Mutating a minibinder against urease accessory protein UreE

The binder covers a surface of mixed character: an arginine-rich stretch running from a helix through a loop into a strand, and beside it a more hydrophobic patch formed by strand residues and the N-terminus. This surface belongs to a urease accessory protein UreE C-terminal domain-containing protein from Verrucomicrobiota. Every structure and outcome here is computed, and none comes from a binding measurement.

Target sequence: MNLITKALAHSHAGRAVIAVSVDRHKLARRRWRGVAADGTDFGFDLNESLNHGDCIYETDTKSYVIEQTAEDCFLIALKGAQQAAWIGWMVGNLHFKASFSDEGVLVQDDLAVEQMLDREHIHYDRVQRVFQPAKQGGHSHDHDHGHLHSLSDDHGHSH

Starting binder, 64 residues: DRRARIEALLAEQFDINDAMADAYEAQYGPDESMDDYAVFDALPGRRVFLRGMDFVLDEYLRSQ

Structure prediction before any mutation:
């Protein structure tokens, strides 16, 4: 078993890429066991969760890369900024995870999402995607980092 | 040898950890806290397991 505590900072070109396949929920864990496509065995003991595409281990000939499994999602094509904002608000108000790209709004597969989309007569496709939902912990991060902004510190809150 | 035995124990600890995390997620949904003690408090005996796993990890790292 190879023990991994963090992603590699750099990966080398020219190596054969070997996938370590894992679903989104398991990938988010601190500790988990993964087996690469070639049978190589890994134990993950992390301080920070890994992401799809992270290189976690290399040999002279192989590069081991996290491959997050595709999952069922609802895809809603963008028709403009107002419509995208409306959909994002509705999904957020229902506490569902979503991601945003040139492709459109991607929402987790949930019966309540499907029921909402049907009730509102919103057109959607069922697709398989590597789902990487937008983070909602930004307020905590804003606290840690907002003090570092060069926001003109008139004093009050903004310092 | 001793390293091979530590590696076998570590693999077993990871399998048990995965099984407990799977059981938790089946009952309470996924958790992204990265605090294993908080995640596993809902499951009996999980603190004792986590302390044992930490010991095996430390033994593995010392065997490098």
């Amino acid at each position: 078993m190879n023990l991994i505590t963090k992603a590699l900072a750099h990966s080398h070109a020219g190596r054969a890429v070997i996938a370590v396949s894992v679903d989104r929920h398991k990938l988010a864990r601190r500790r988990w066991r993964g087996v690469a496509a070639d049978g190589t065995d890994f134990g993950f003991d992390l301080n920070e969760s890994l992401n799809h595409g992270d290189c976690i281990y290399e040999t002279d000939t192989k590069s081991y890369v996290i491959e997050q499994t595709a999952e069922d999602c609802f895809l809603i094509a963008l028709k403009g900024a107002q419509q995208a904002a409306w959909i994002g608000w509705m999904v957020g108000n229902l506490h569902f995870k979503a991601s945003f790209s040139d492709e459109g709004v991607l929402v987790q597969d949930d019966l309540a999402v499907e029921q909402m989309l049907d009730r509102e007569h919103i057109h959607y496709d069922r697709v398989q995607r590597v789902f990487q939902p937008a983070k909602q912990g930004g307020h905590s991060h804003d606290h840690d980092h907002g003090h570092l902004h060069s926001l003109s510190d008139d004093h009050g809150h903004s310092h | 040898d001793r390293r091979a035995r530590i590696e076998a124990l570590l693999a077993e600890q990871f399998d048990i950890n995965d099984a407990m995390a799977d059981a938790y997620e089946a009952q309470y949904g996924p958790d992204e806290s990265m605090d294993d003690y908080a995640v596993f408090d809902a499951l009996p005996g999980r603190r004792v397991f986590l302390r044992g796993m930490d010991f095996v990890l430390d033994e593995y790292l010392r065997s490098q």

The binder's first helix sets F14 in the hydrophobic patch and turns acidic side chains toward target K26, R29 and R33. Its third helix lies against target L3 and R31. Each step mutates the current lead, initially the starting binder, and is compared with it. Mutations carry forward only when the variant comes out ahead.

Step 1. What do E7W and F14A do in the first helix? Result: The variant is a far poorer predicted binder. Binder F14 nestles among target M1, L3, W32, R33, G43 and F44, while E7 only grazes M1. After the mutations, the binder cannot be placed reliably. Alanine probably leaves the patch unfilled, though the two effects are not separated.

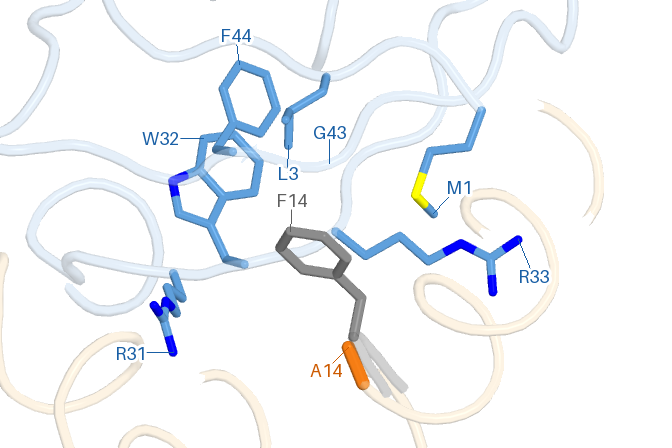
F14A overlaid on the earlier pose, with the old side chain gray, the new one orange and target residues, including W32 and F44, blue. Throughout, dashed lines are the polar contacts of just the one model drawn; the text goes by what most predictions agree on, which may be fewer bonds.

Step 2. How does E7F fare with D18E? Result: The pair is computed to be strongly unfavorable. Binder D18 forms a salt bridge with target K26 and a hydrogen bond to the R33 backbone, and the variant has no dependable binding mode. Glutamate keeps the charge but may overshoot these partners. The new ring at position 7, near target M1, could also contribute.

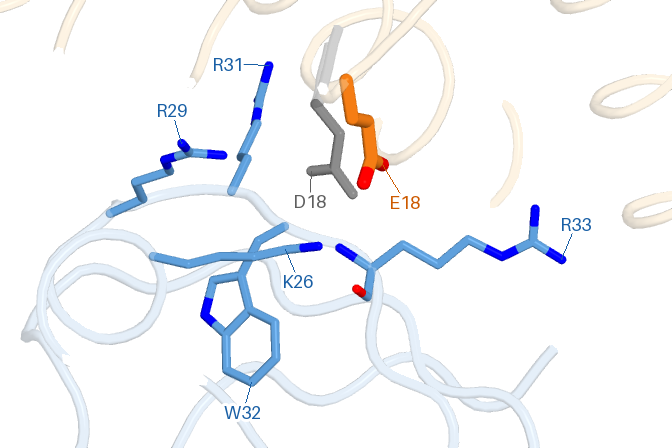
D18E overlaid on the earlier pose, near target K26 and R33.

Step 3. What follows from F14V and D36Q? Result: This design comes out far behind in the prediction, and its placement is uncertain. Binder D36, in the second helix, has no lasting target contact, so suspicion falls on valine, which is hydrophobic but much smaller than the ring it replaces.

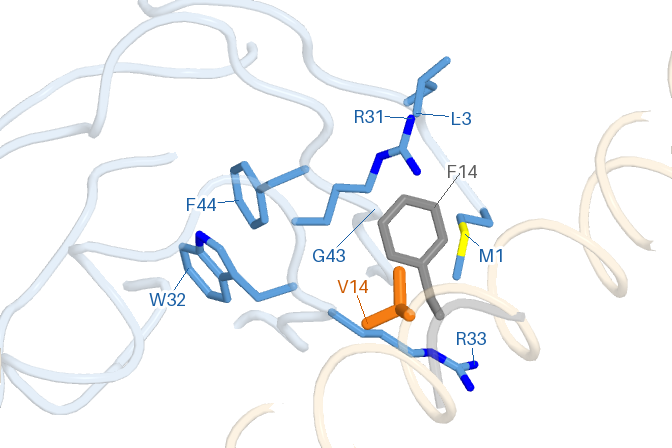
F14V overlaid on the earlier pose, among target L3, W32 and F44.

Step 4. What happens with D22I and M53I? Result: Together they are predicted to be highly deleterious. In the lead, D22 in the first helix pairs with target R29, and M53 in the third rests on target R31. No trustworthy complex emerges for the variant. Isoleucine offers neither aspartate's charge nor methionine's flexible reach, and either loss could matter.

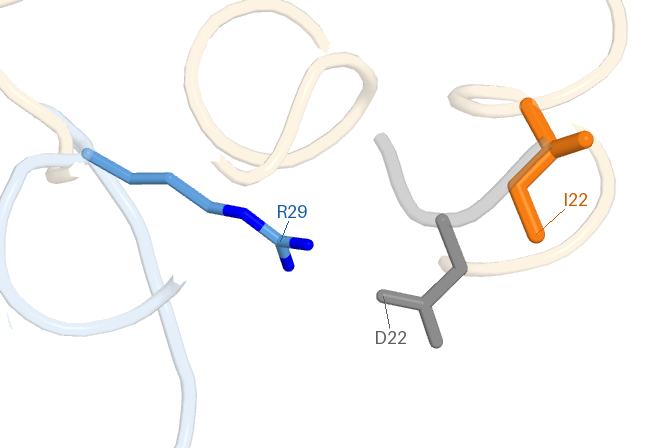
D22I overlaid on the earlier pose, beside target R29.

Step 5. What is the effect of E7D with L50M? Result: The variant is a better predicted binder and becomes the current lead. Binder D7 hydrogen-bonds to the backbone of target M1, and M50 in the third helix lies against target R31, which leucine only brushed. Both marginal contacts become firmer, so neither mutation can take the credit alone.

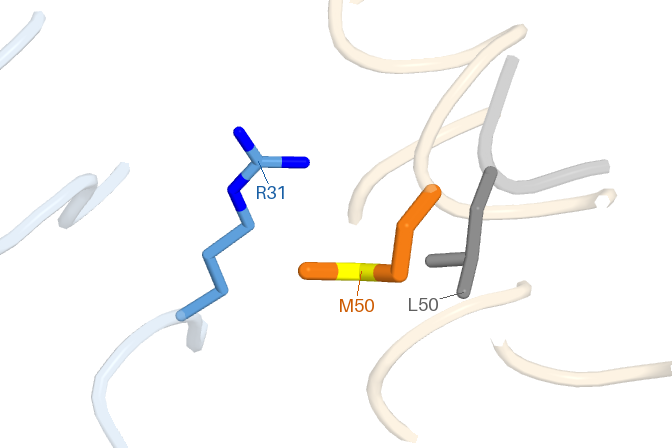
L50M beside target R31.

Step 6. How does F14R fare by itself? Result: It is computed to be strongly unfavorable. The phenylalanine's contacts give way to a binder with no reliable position. The likely problem is putting a positive charge into a largely hydrophobic site bordered by target arginines.

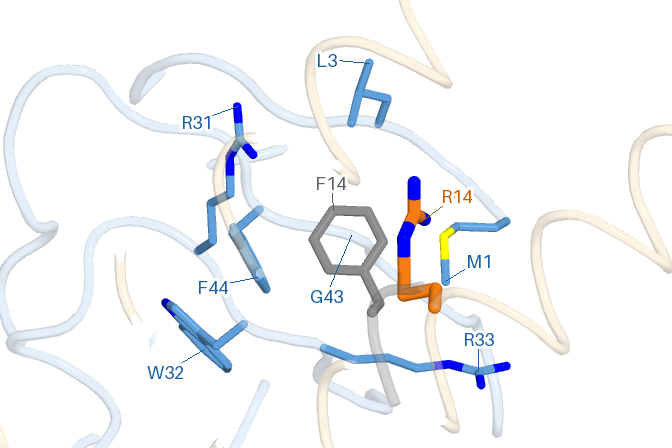
F14R overlaid on the earlier pose, near target R31, W32 and R33.

Step 7. What do D7E and D54A change? Result: The pair is predicted to be neutral, and the lead stays. Position 7 loses its hydrogen bond to target M1, and position 54 in the third helix loses its salt bridge to target R31. Neither seems essential, although a new contact between binder D18 and target W32 may compensate.

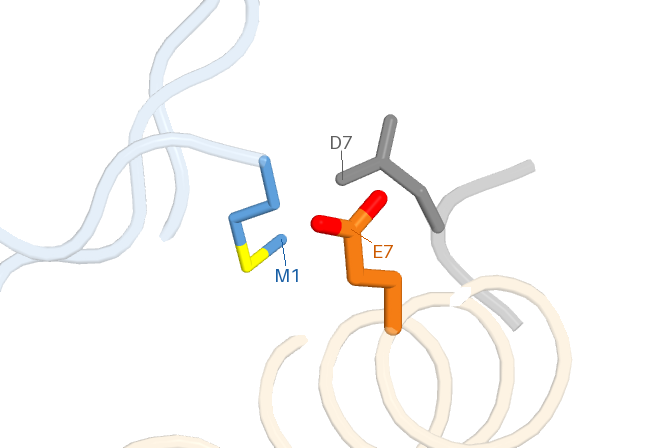
D7E beside target M1.

Step 8. What does L57D do in the third helix? Result: The design falls far behind in the prediction. Leucine touches target L3 and D45, whereas aspartate hardly reaches L3. The binder shifts, gaining hydrogen bonds from D35 to target R30 but losing the hold of M53 and D54 on target R31. A short acid plausibly suits neither hydrophobic L3 nor negative D45.

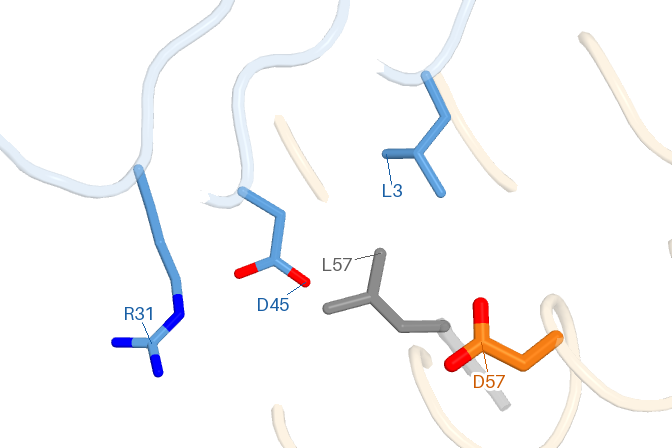
L57D with target L3, R31 and D45.

Step 9. How do N17A and Y60L fare? Result: They make a much poorer predicted binder. N17 in the first helix hydrogen-bonds to the backbone of target R31, while Y60 in the third bonds to that of M1 and leans on L3. Neither replacement keeps a stable contact, and the binder moves. Both lack hydrogen-bonding side chains, which may explain the cost.

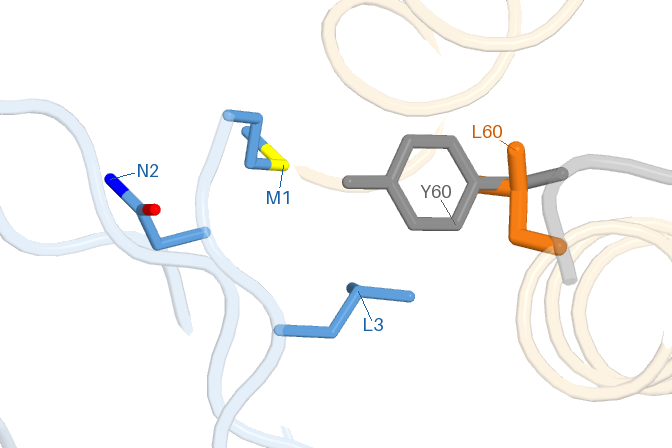
Y60L with target M1, N2 and L3.

Step 10. What about L57Y? Result: This mutation is predicted to be highly deleterious. Tyrosine still meets target L3 and D45, but nearby binder L61 loses its contact with L3. The larger ring may crowd this end of the helix, though the contacts explain little of so large a drop.

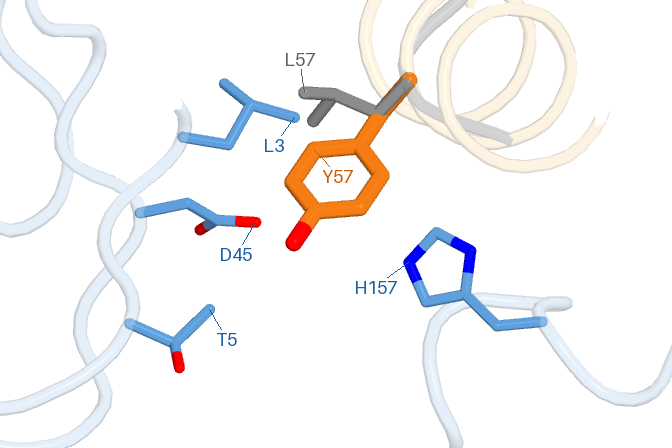
L57Y near target L3, T5 and D45, with the old binder overlaid on the new pose.

Step 11. What comes of P30Y with Y60S? Result: The combination comes out far behind in the prediction. Loop position 30 touches target H25 with either side chain. Serine at 60, however, loses the hydrogen bond to target M1 and only skims L3, and the binder shifts. The resemblance to step 9 points to Y60, although neither step isolates it.

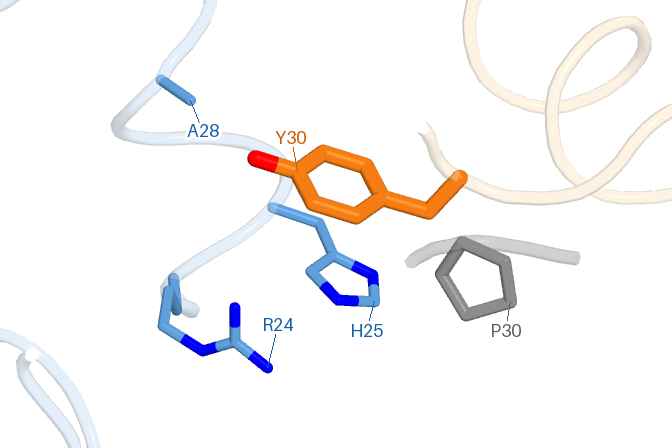
P30Y with target R24, H25 and A28.

Step 12. How does the first helix take F14Y and N17W? Result: The pair is computed to be strongly unfavorable. Binder Y14 gains a hydrogen bond to the backbone of target F44 but loses L3. W17 keeps the bond to the target R31 backbone and also rests against that residue. The contacts give no clear explanation, though the added bulk may fit poorly.

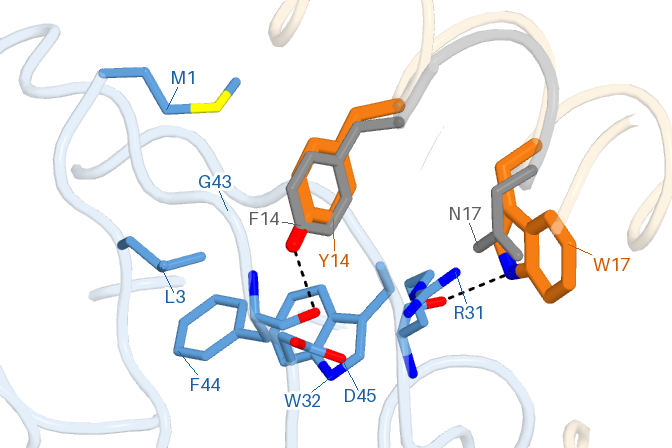
F14Y and N17W with target L3, R31, W32 and F44.

Step 13. What does F14I do alone? Result: It gives a far poorer predicted binder. Isoleucine retains target M1, W32, R33 and G43 but no longer reaches L3 or F44. Hydrophobicity is apparently not enough here, and the site seems to need phenylalanine's length and flat shape.

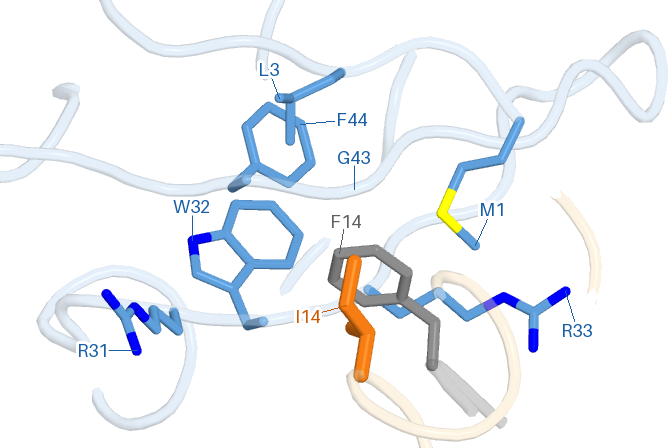
F14I among target M1, L3, W32 and F44.

Step 14. What happens with M50Y and M53Q? Result: They are predicted to be highly deleterious. Both methionines lie against target R31, and neither replacement holds a steady contact. The binder repositions, bringing its F40 onto R31 but breaking the D54 salt bridge. Flexible nonpolar chains may be best at following the arginine's hydrocarbon stem.

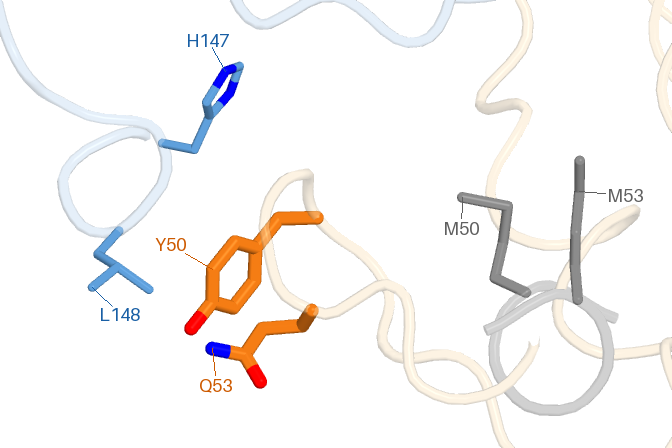
M50Y and M53Q with target H147 and L148, the old binder overlaid on the new pose.

Step 15. How do D7L and L57K fare together? Result: The variant comes out about level in the prediction and is not kept. Binder L7 trades a hydrogen bond for nonpolar contact with target M1. K57 still touches target L3 and adds a salt bridge to D45, but sits near positive R31. Attraction and repulsion may roughly cancel. Binder Y60 also loses its bond to M1, suggesting that this bond alone is dispensable.

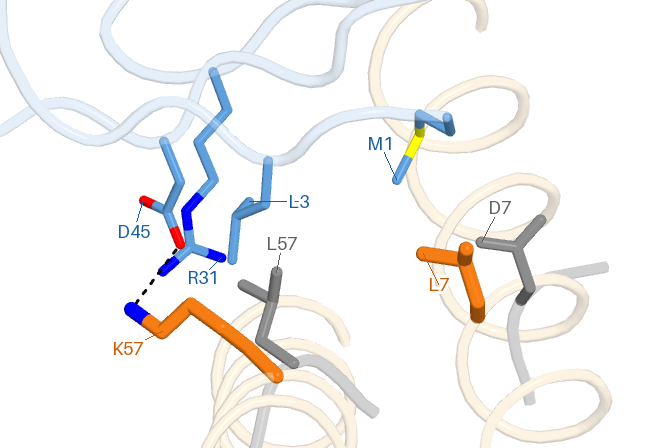
L57K and D7L with target M1, L3, R31 and D45.

Step 16. What does D31F do in the loop after the first helix? Result: It is computed to be favorable, and this design becomes the current lead. Aspartate only grazes target H25, whereas F31 lies against target R29 and hydrogen-bonds to H25 through its own backbone. Binder Y37 also gains contact with target R30 and a bond to the R31 backbone, while L57 loses D45. Aromatic rings pair well with arginine, which may help seat the loop.

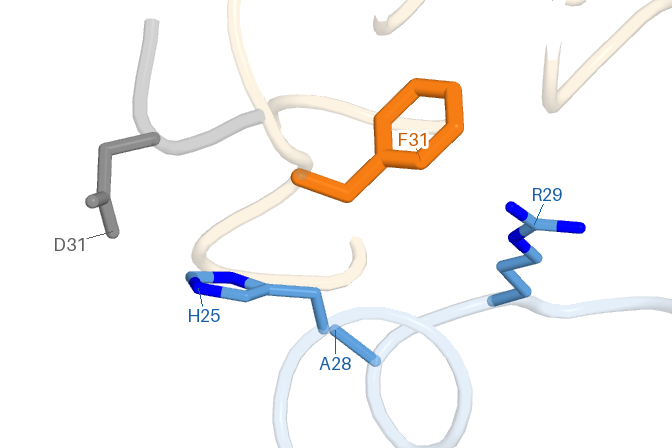
D31F with target H25, A28 and R29, the old binder overlaid on the new pose.

Step 17. What follows from S33V and M34E? Result: The design comes out behind in the prediction. Loop position 33 gives up a faint contact with target A28. In the second helix, M34 spans target R30, L46, E48 and S49, while glutamate makes only a salt bridge to R30. Binder F31 and Y37 lose their hydrogen bonds too. The charge pair seems not to repay the lost packing.

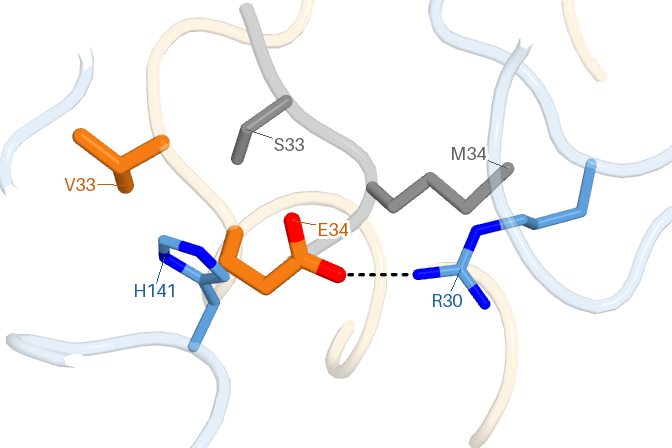
M34E and S33V with target R30 and H141, the old binder overlaid on the new pose.

Step 18. What is the effect of Y37S in the second helix? Result: It is predicted to be neutral, so the lead is unchanged. Tyrosine lies along target R29 and R30 and bonds to the R31 backbone. Serine instead bonds to the backbones of target A28 and R30, which may make up for the missing ring.

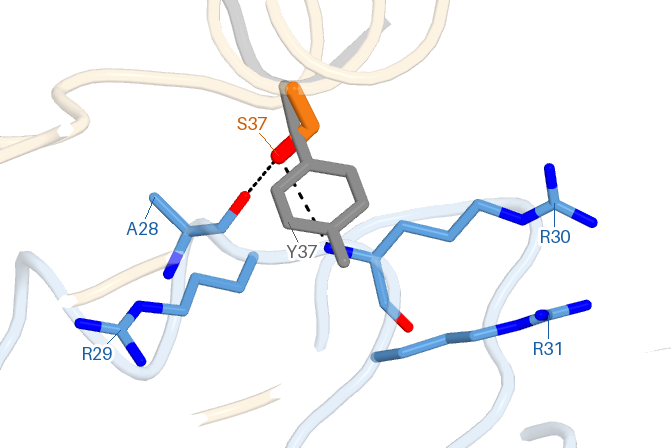
Y37S with target A28, R29, R30 and R31.

The best design is the lead from step 16, carrying E7D, L50M and D31F. It is a far better predicted binder than the start, with a confidently modelled interface.

Final sequence: DRRARIDALLAEQFDINDAMADAYEAQYGPFESMDDYAVFDALPGRRVFMRGMDFVLDEYLRSQ

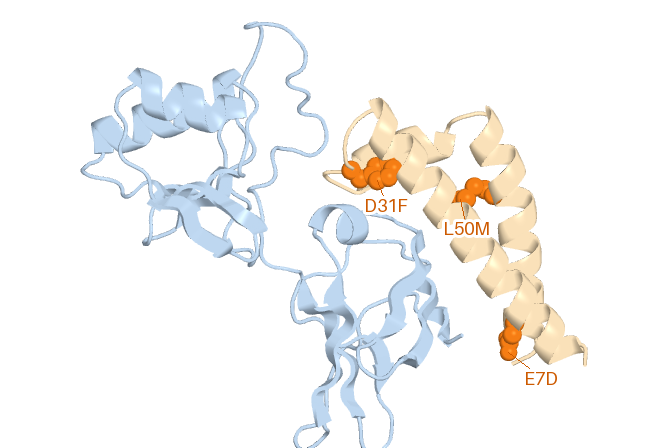
The final complex, with the target pale blue, the binder pale orange and the side chains that differ from the start as orange spheres.

What does this target want from a binder? Most clearly, the predictions favor phenylalanine at binder position 14, in the patch around target L3, W32 and F44. Every variant with a smaller, branched, charged or hydroxyl-bearing residue there falls far behind. Near target L3, they favor leucine at 57 over aspartate or tyrosine, with lysine tolerated alongside D7L. In the loop, they favor phenylalanine at 31 against target R29.

Paired mutations give less direct support for tyrosine at 60, short polar N17 and D18 against the target backbone, acidic D22 by target R29, and methionines at 34, 50 and 53 against target R30 and R31. Positions 7, 37 and 54 appear more forgiving. Overall, the predictions favor covering the target's arginines with well-fitted nonpolar side chains as well as pairing their charges, and they disfavor swapping broad packing for a lone salt bridge or adding bulk where a side chain already fits.